# Design review: a nanobody against bacteriophage Gp15 protein

The starting design is a 125-residue nanobody (VHH) that sits against a largely helical patch of the bacteriophage Gp15 protein from Lachnospiraceae, mainly through CDR2 and CDR3.

Target sequence: MNANIILNRLPDRVEIGGKEYQIRSDFRTSILFEAMIRSTLNDKEKLIQMLHMYYPVIPQETGEAIKKAVWFYNCGREPQKEQCEKNHTKQEFKRHKTSYSFEQDAPYIYADFLREYKINLRRIESEELHWWEFNALFDSLSENSKIKKIMYWRTCDTAGMSRKEVQRINELRKYYKLEDELSCSAKISLAQRNQRMKDYVQKRFQEVNRRVET

Starting nanobody: QVQLVESGGGVVQTGDSLMLSCTVSGHTFSVKVSGWFRQTPRKQREFVAAIFVSDGSTIYGNSVKGRFTVSRDNAKNMVYLRMNSLKPEDTAVYFCAVARNTPGNVLRPEQYDYWGQGTQVTVSS

Here is the predicted structure of the unmutated complex.
């Protein structure tokens, strides 16, 4: 089980077609990947960029390479077979990704890491912080961290709050509003774009496997 | 320490074709992406096209898909932009750019490390 960050070596390689390929495991690669999926590129172009971002040497088996890159980005969670992809997992991913942005919120995330962990994200040398380590630390930031407060204000349910509390939350939401990316895809929700990418990857994987078997 | 020089710009008529060239010199072995951008006065640079050195994959801006082709001559360290079916809207200064690291989004000018000085393309009606 590759998801155990304590027991398993953190992966910097993947096996594809019986060969071992390096995969860029530095946390900055995956941060840049998230920015790329929010761009105006169409789905095919996003897959091209994914392969170039994650693989110094791109495997010829592109379908398996895409699958392994998605596995790595998801911190070792295997996608279930295409038949039982649960909407709950996609909705959970959607909620997390719509509550923050590594680009817009970078100053808060930087300061929170420095304050809580004594980690200066701007001074980490290449490949010293693995994406899975960064993700675990980010998710574990205290509820009092600035980024966690901002995420709460953006997403909290105001039902049952007083009129003054709702007014304050609305002011905070306006001040910390996630700006749309500088992309045409801002008209399509982030969840719709992420779902389209996952659907495309699954379709491409199935098409590649079908061609090889026939 | 990479230097880029564009050439091939000029004045052409609507519907004409034009080919731009970019000479890439210096530490060229580190180049991973070559791209083309264009700019009109008082506007931000617009992405036109990019080509990945490792496998020749290409990405095009929406306004030029089907009309423009980017290519690379690895032996000469040259990057080309063939522009067909030119329109007055294509009038701009065209810039060649390269990135030594794979950028997160090839549409973003800040992902490119080195830039040429630009060449003017003018398309008259």
């Amino acid at each position: 089980m590759n998801a155990n960050i304590i027991l398993n070596r953190l992966p910097d390689r993947v096996e594809i077609g019986g060969k071992e390929y390096q995969i860029r495991s530095d946390f900055r690669t995956s941060i840049l990947f998230e920015a790329m999926i929010r761009s105006t590129l169409n789905d095919k172009e996003k897959l091209i960029q994914m392969l170039h971002m994650y693989y110094p040497v791109i495997p010829q088996e592109t379908g398996e390479a895409i699958k392994k890159a998605v596995w790595f980005y998801n911190c070792g969670r295997e996608p279930q077979k295409e038949q039982c992809e649960k909407n709950h997992t996609k909705q959970e991913f959607k909620r997390h990704k719509t509550s923050y942005s590594f680009e817009q919120d970078a100053p808060y995330i930087y300061a929170d890491f420095l304050r809580e962990y004594k980690i200066n994200l701007r001074r980490i040398e290449s490949e010293e912080l693995h994406w899975w380590e960064f993700n675990a630390l980010f998710d574990s930031l205290s509820e009092n961290s600035k980024i966690k407060k901002i995420m709460y204000w953006r997403t909290c349910d105001t039902a049952g709050m007083s009129r003054k509390e709702v007014q304050r939350i609305n002011e905070l939401r306006k001040y910390y509003k996630l700006e749309d990316e500088l992309s045409c895809s801002a008209k399509i929700s982030l969840a719709q774009r992420n779902q389209r990418m996952k659907d495309y990857v699954q379709k491409r994987f199935q098409e590649v496997n079908r061609r090889v078997e026939t | 320490q990479v230097q880029l020089v564009e050439s091939g710009g000029g004045v052409v008529q609507t519907g004409d074709s034009l080919m731009l060239s970019c000479t890439v010199s210096g530490h060229t072995f580190s180049v991973k992406v070559s791209g083309w951008f264009r700019q009109t006065p008082r506007k931000q640079r617009e992405f036109v096209a990019a080509i990945f050195v490792s496998d020749g994959s290409t990405i095009y801006g929406n306004s030029v898909k089907g009309r423009f082709t980017v290519s690379r001559d690895n032996a000469k360290n040259m990057v080309y932009l063939r522009m067909n079916s030119l329109k007055p809207e294509d009038t701009a200064v065209y810039f060649c750019a390269v990135a030594r690291n794979t950028p997160g989004n090839v549409l973003r000018p800040e992902q490119y490390d080195y830039w040429g000085q630009g060449t003017q393309v003018t398309v008259s009606s």

Residues are numbered sequentially along each chain, not by an antibody scheme. Every structure and every effect on binding described here is computed rather than measured.

In CDR2, F52 rests against target I48 and H52, D55 hydrogen-bonds to that histidine, and I59 lies on target E45 and Q49. In CDR3, T102, V106 and L107 meet target H52, Q49 and L41, respectively. Salt bridges join framework K65 to target E45 and CDR3 R108 to target E103.

## 1. I59P

I59P, in CDR2, is predicted to destabilize the complex severely. The isoleucine covers target E45 and Q49, whereas the proline variant cannot be placed reliably on the target. Lost side-chain packing and a constrained backbone could both contribute. The starting design remains the parent sequence.

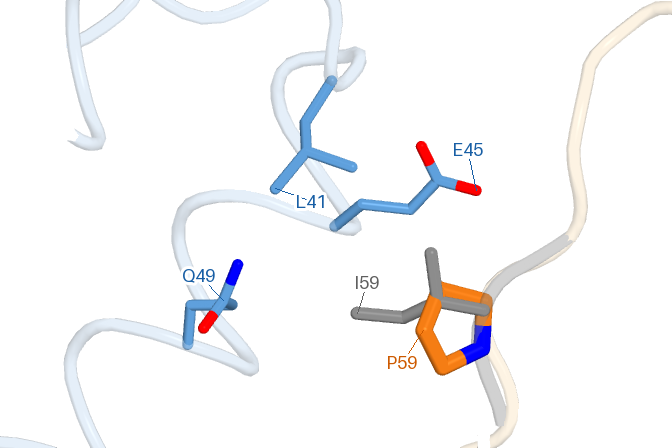
I59P overlaid on the earlier pose, with the old side chain gray, the new one orange, and target L41, E45 and Q49 blue. Here and below, any dashes link polar atoms that lie close in one sampled model; the text follows the consensus of the predictions, so the two can differ.

## 2. N105I

N105I, in CDR3, is predicted to be beneficial. The asparagine only grazes target M36, S39, L41 and Q49, while isoleucine settles against A35 and M36 on a target helix. A hydrocarbon side chain probably suits these nonpolar neighbors better than an amide does. The change is carried forward.

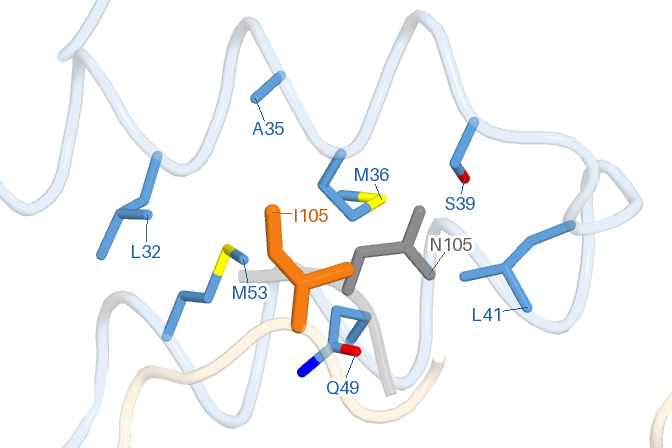
N105I among target residues including L32, A35, M36 and Q49.

## 3. P103D

The CDR3 variant P103D ranks higher and becomes the parent sequence. Both proline and aspartate lie against target R24, with no salt bridge appearing. The gains come elsewhere: binder S57 meets target I48, and binder T102 both contacts target H52 and hydrogen-bonds to its backbone. Removing the proline ring may let the loop seat more closely.

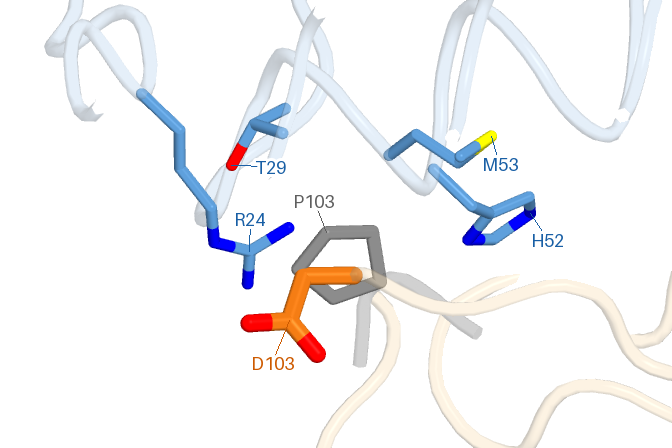
P103D with target R24, T29, H52 and M53.

## 4. I59S

I59S is disfavored by the calculation and is dropped. In the parent sequence, I59 now spans target E45, I48 and Q49, but serine reaches only E45. The small polar side chain seems unable to cover this stretch of helix.

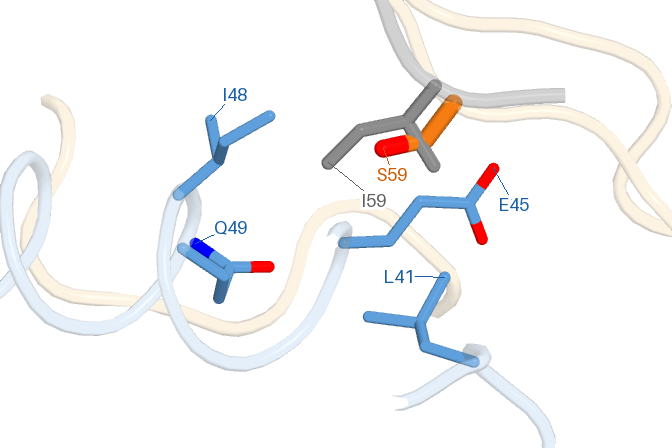
I59S beside target L41, E45, I48 and Q49.

## 5. I105L

I105L is predicted to be neutral. Isoleucine touches target L32, A35 and M36, while leucine keeps M36 and trades the others for Q49. The site appears to accept either aliphatic shape. The parent sequence retains I105.

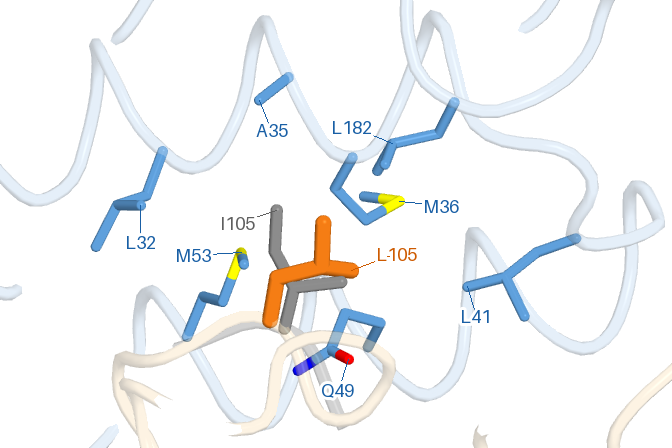
I105L with nearby target residues including L32, A35, M36 and Q49.

## 6. L107R

L107R, in CDR3, is predicted to be strongly deleterious. Leucine makes a nonpolar contact with target L41, whereas arginine finds no stable partner. The nanobody shifts, and the backbone of binder G104 loses its hydrogen bond to target Q49. A long, charged side chain is probably a poor substitute in a leucine pairing that helps position the loop, so L107 stays.

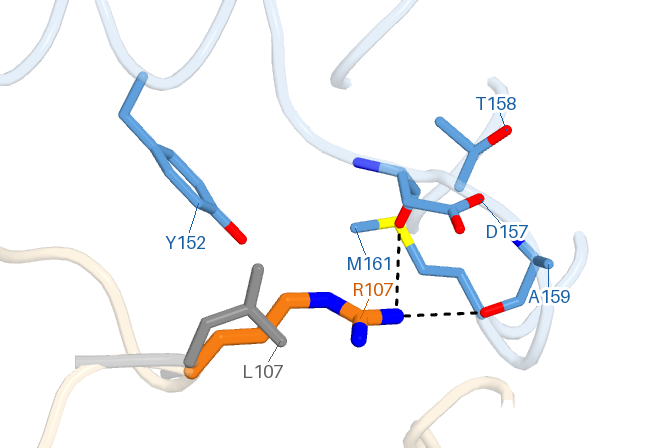
L107R with the old binder overlaid on the new pose, near target Y152, D157, T158, A159 and M161.

## 7. F52L

F52L, in CDR2, ranks far lower and is not kept. The phenyl ring bridges target I48 and H52, but leucine holds only the histidine. The pose moves, breaking the hydrogen bond from binder S57 to target H52 and the contact of binder I105 with target L32. The ring's broad face may set the alignment for both loops.

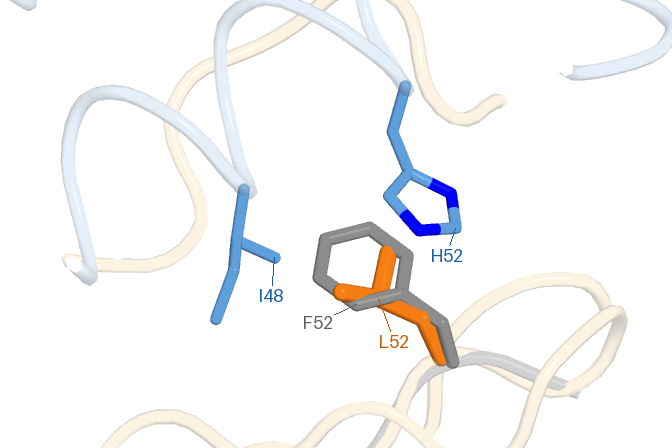
F52L with the old binder overlaid on the new pose, beside target I48 and H52.

## 8. D55K

The CDR2 charge reversal D55K is predicted to be harmful. Aspartate hydrogen-bonds to target H52, whereas lysine merely lies against target H52 and I58. Binder S57 also loses its hydrogen bond to the histidine. The new packing apparently does not repay the lost polar interactions, and D55 is retained.

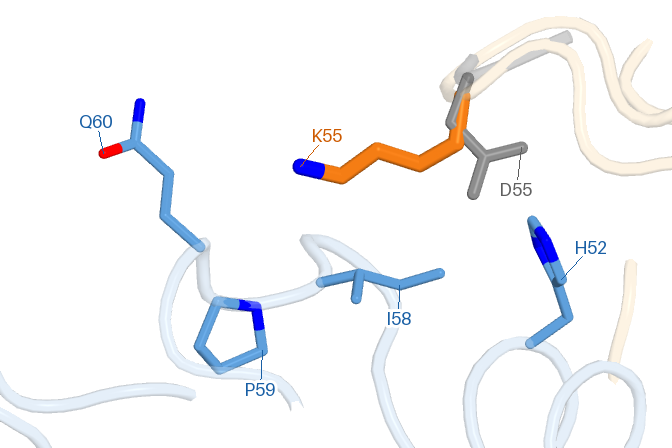
D55K with target H52, I58, P59 and Q60.

## 9. T102Y

T102Y, in CDR3, is predicted to destabilize the complex and is set aside. Threonine hydrogen-bonds to target R24 and to the backbone of target H52, while also resting on that histidine. Tyrosine keeps only the packing, and binder S57 comes away from target I48. Its hydroxyl probably sits too far out to replace that of threonine.

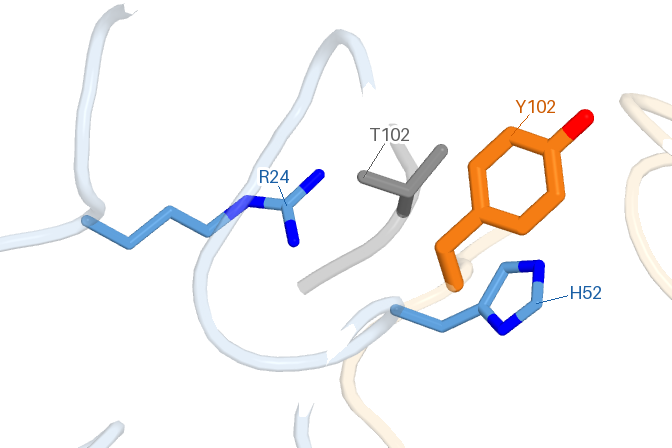
T102Y next to target R24 and H52.

## 10. S34A

S34A, in CDR1, is predicted to be harmless but brings no gain. Neither serine nor alanine makes a lasting contact with the target, which fits the lack of effect. The parent sequence keeps S34.

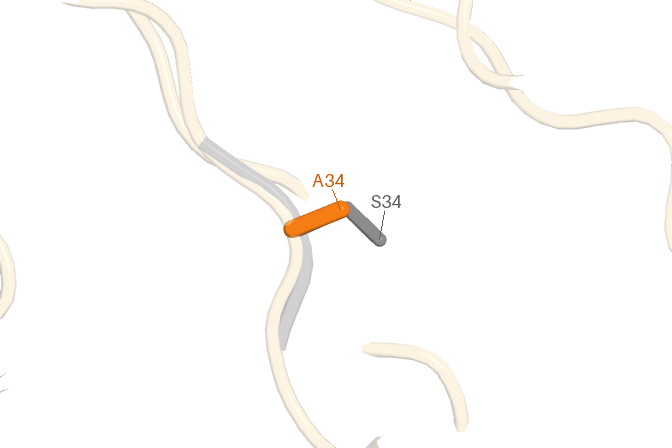
S34A, with no target residue close enough to be drawn.

## 11. G104P

The calculation strongly disfavors G104P, in CDR3. The backbone hydrogen bond from this position to target Q49 survives, but binder T102 loses both its packing and its hydrogen bond with target H52, and binder S57 leaves target I48. Glycine may permit a loop shape that proline cannot adopt, and it stays.

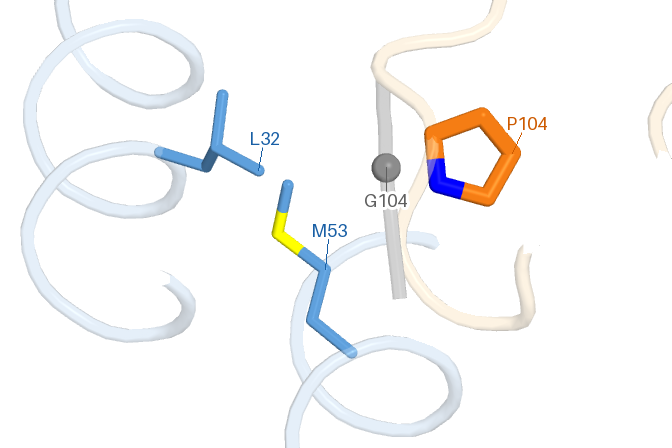
G104P near target L32 and M53.

## 12. D103Y

D103Y ranks about level with the parent sequence, which keeps D103. Tyrosine lies against target R24 just as aspartate does, although binder I59 loses contact with target Q49. Since an uncharged aromatic residue does as well, the earlier gain at this position more likely reflects removing proline than adding negative charge.

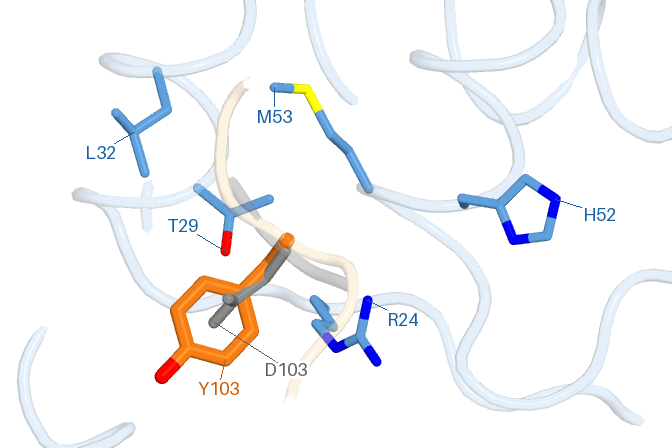
D103Y with target R24, T29, L32, H52 and M53.

## 13. I59N

I59N is predicted to be very harmful and is discarded. Asparagine holds none of the isoleucine's contacts with target E45, I48 and Q49, and the nanobody changes position. The two side chains are broadly similar in size, so this result, together with that for serine, suggests a need for nonpolar surface.

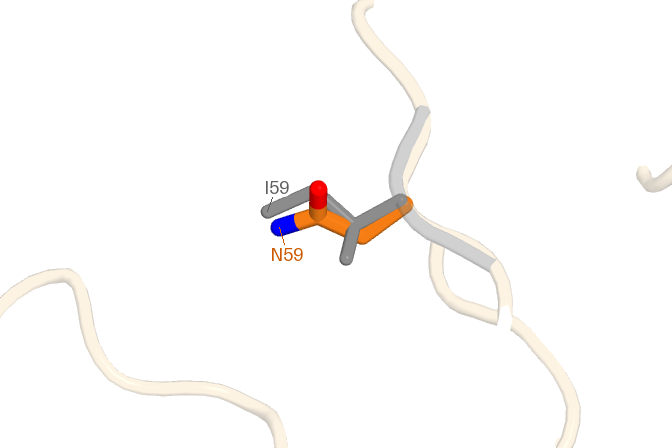
I59N with the old binder overlaid on the new pose and no target residue close enough to be drawn.

## 14. T102I

T102I ranks far lower, so T102 remains. Isoleucine shares threonine's branching and still touches target H52, but it cannot hydrogen-bond to that residue's backbone or to target R24. Both replacements at this position thus point to a precisely placed hydroxyl. The contacts do not explain why isoleucine costs more than tyrosine.

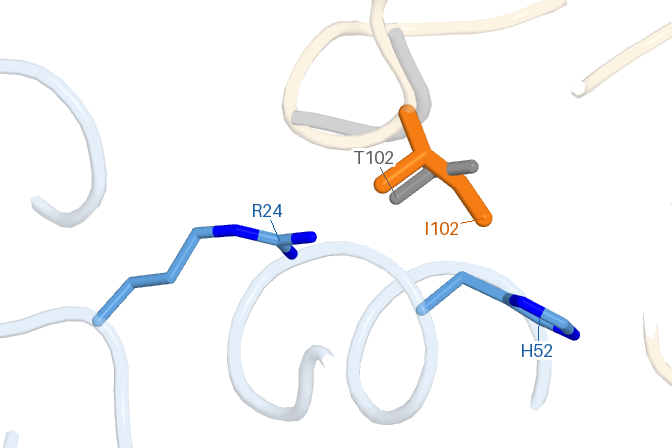
T102I with the old binder overlaid on the new pose, beside target R24 and H52.

## 15. I105N

I105N, which restores the starting residue, is predicted to be deleterious. Asparagine keeps target M36 but gives up target L32 and A35. Binder N62 gains a hydrogen bond to target T40, while binder G104 loses its backbone bond to target Q49. This supports a preference for an aliphatic side chain, and I105 is kept.

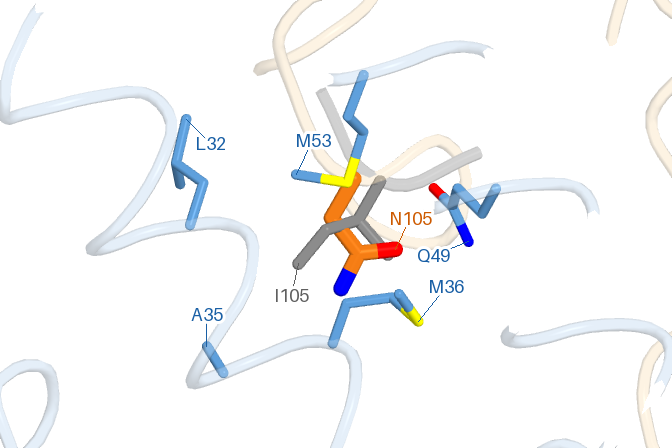
I105N among target L32, A35, M36, Q49 and M53.

## 16. F52S

F52S is predicted to destabilize the complex greatly. Without the ring that covers target I48 and H52, no dependable pose emerges, so there are no new contacts to interpret. As with leucine, the likely cause is the loss of a broad packing surface. The parent sequence is unchanged.

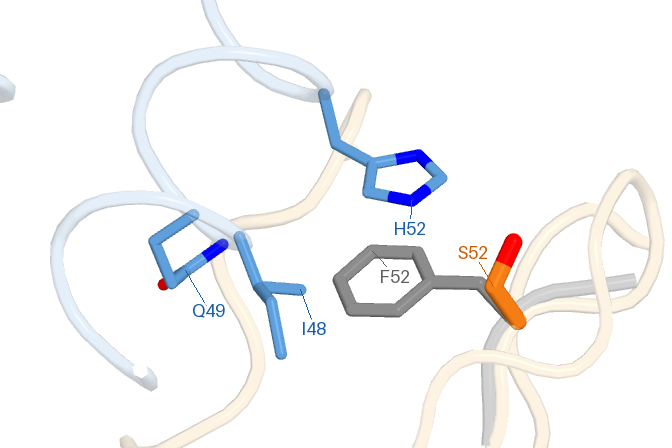
F52S overlaid on the earlier pose, with target I48, Q49 and H52.

## 17. S57D

S57D, in CDR2, is heavily disfavored by the calculation and is not adopted. Serine fits against target I48 and hydrogen-bonds to target H52, whereas the placement of the aspartate variant is uncertain. A larger, charged group may be hard to accommodate beside the nonpolar isoleucine and close to binder D55.

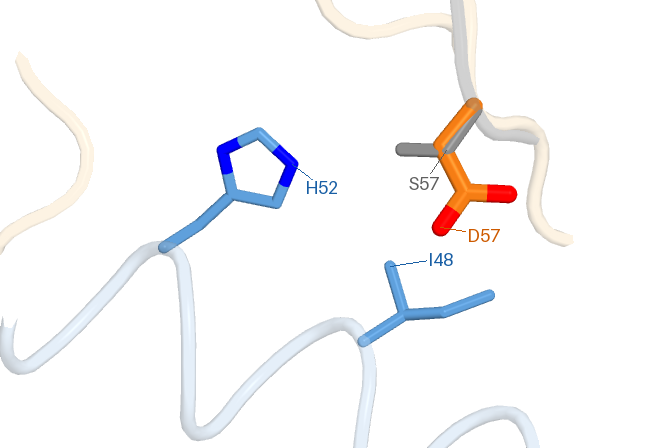
S57D overlaid on the earlier pose, with target I48 and H52.

## The resulting design

The best design overall is N105I/P103D, which ranks far higher than the start and has a confidently predicted interface.

Final nanobody: QVQLVESGGGVVQTGDSLMLSCTVSGHTFSVKVSGWFRQTPRKQREFVAAIFVSDGSTIYGNSVKGRFTVSRDNAKNMVYLRMNSLKPEDTAVYFCAVARNTDGIVLRPEQYDYWGQGTQVTVSS

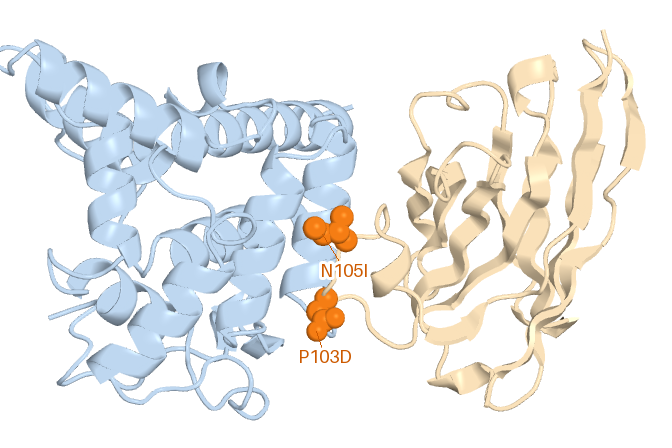
The whole final complex, with the target pale blue, the binder pale orange and the N105I/P103D side chains as orange spheres.

## What this target wants from a binder

The predictions favor a CDR2 that closely covers the target helix from E45 to H52. That means an aromatic ring at binder position 52, a nonpolar side chain such as isoleucine at 59, and D55 and the small S57 as hydrogen-bond partners for target H52.

In CDR3, they favor threonine at 102 to link target R24 with the H52 backbone, glycine at 104, isoleucine or leucine at 105 against target M36, and leucine at 107 against target L41. Position 103 accepts aspartate or tyrosine. The modelled interface also includes the salt bridges from binder K65 and R108, and backbone hydrogen bonds from binder Y60 and V106 to target E45 and Q49, respectively, though no variant tests those positions.

The calculations argue against proline at binder positions 59, 103 and 104, small polar residues at 59 and 105, smaller side chains at 52 and bulkier ones at 102. They also disfavor positive charge at 55 or 107 and negative charge at 57.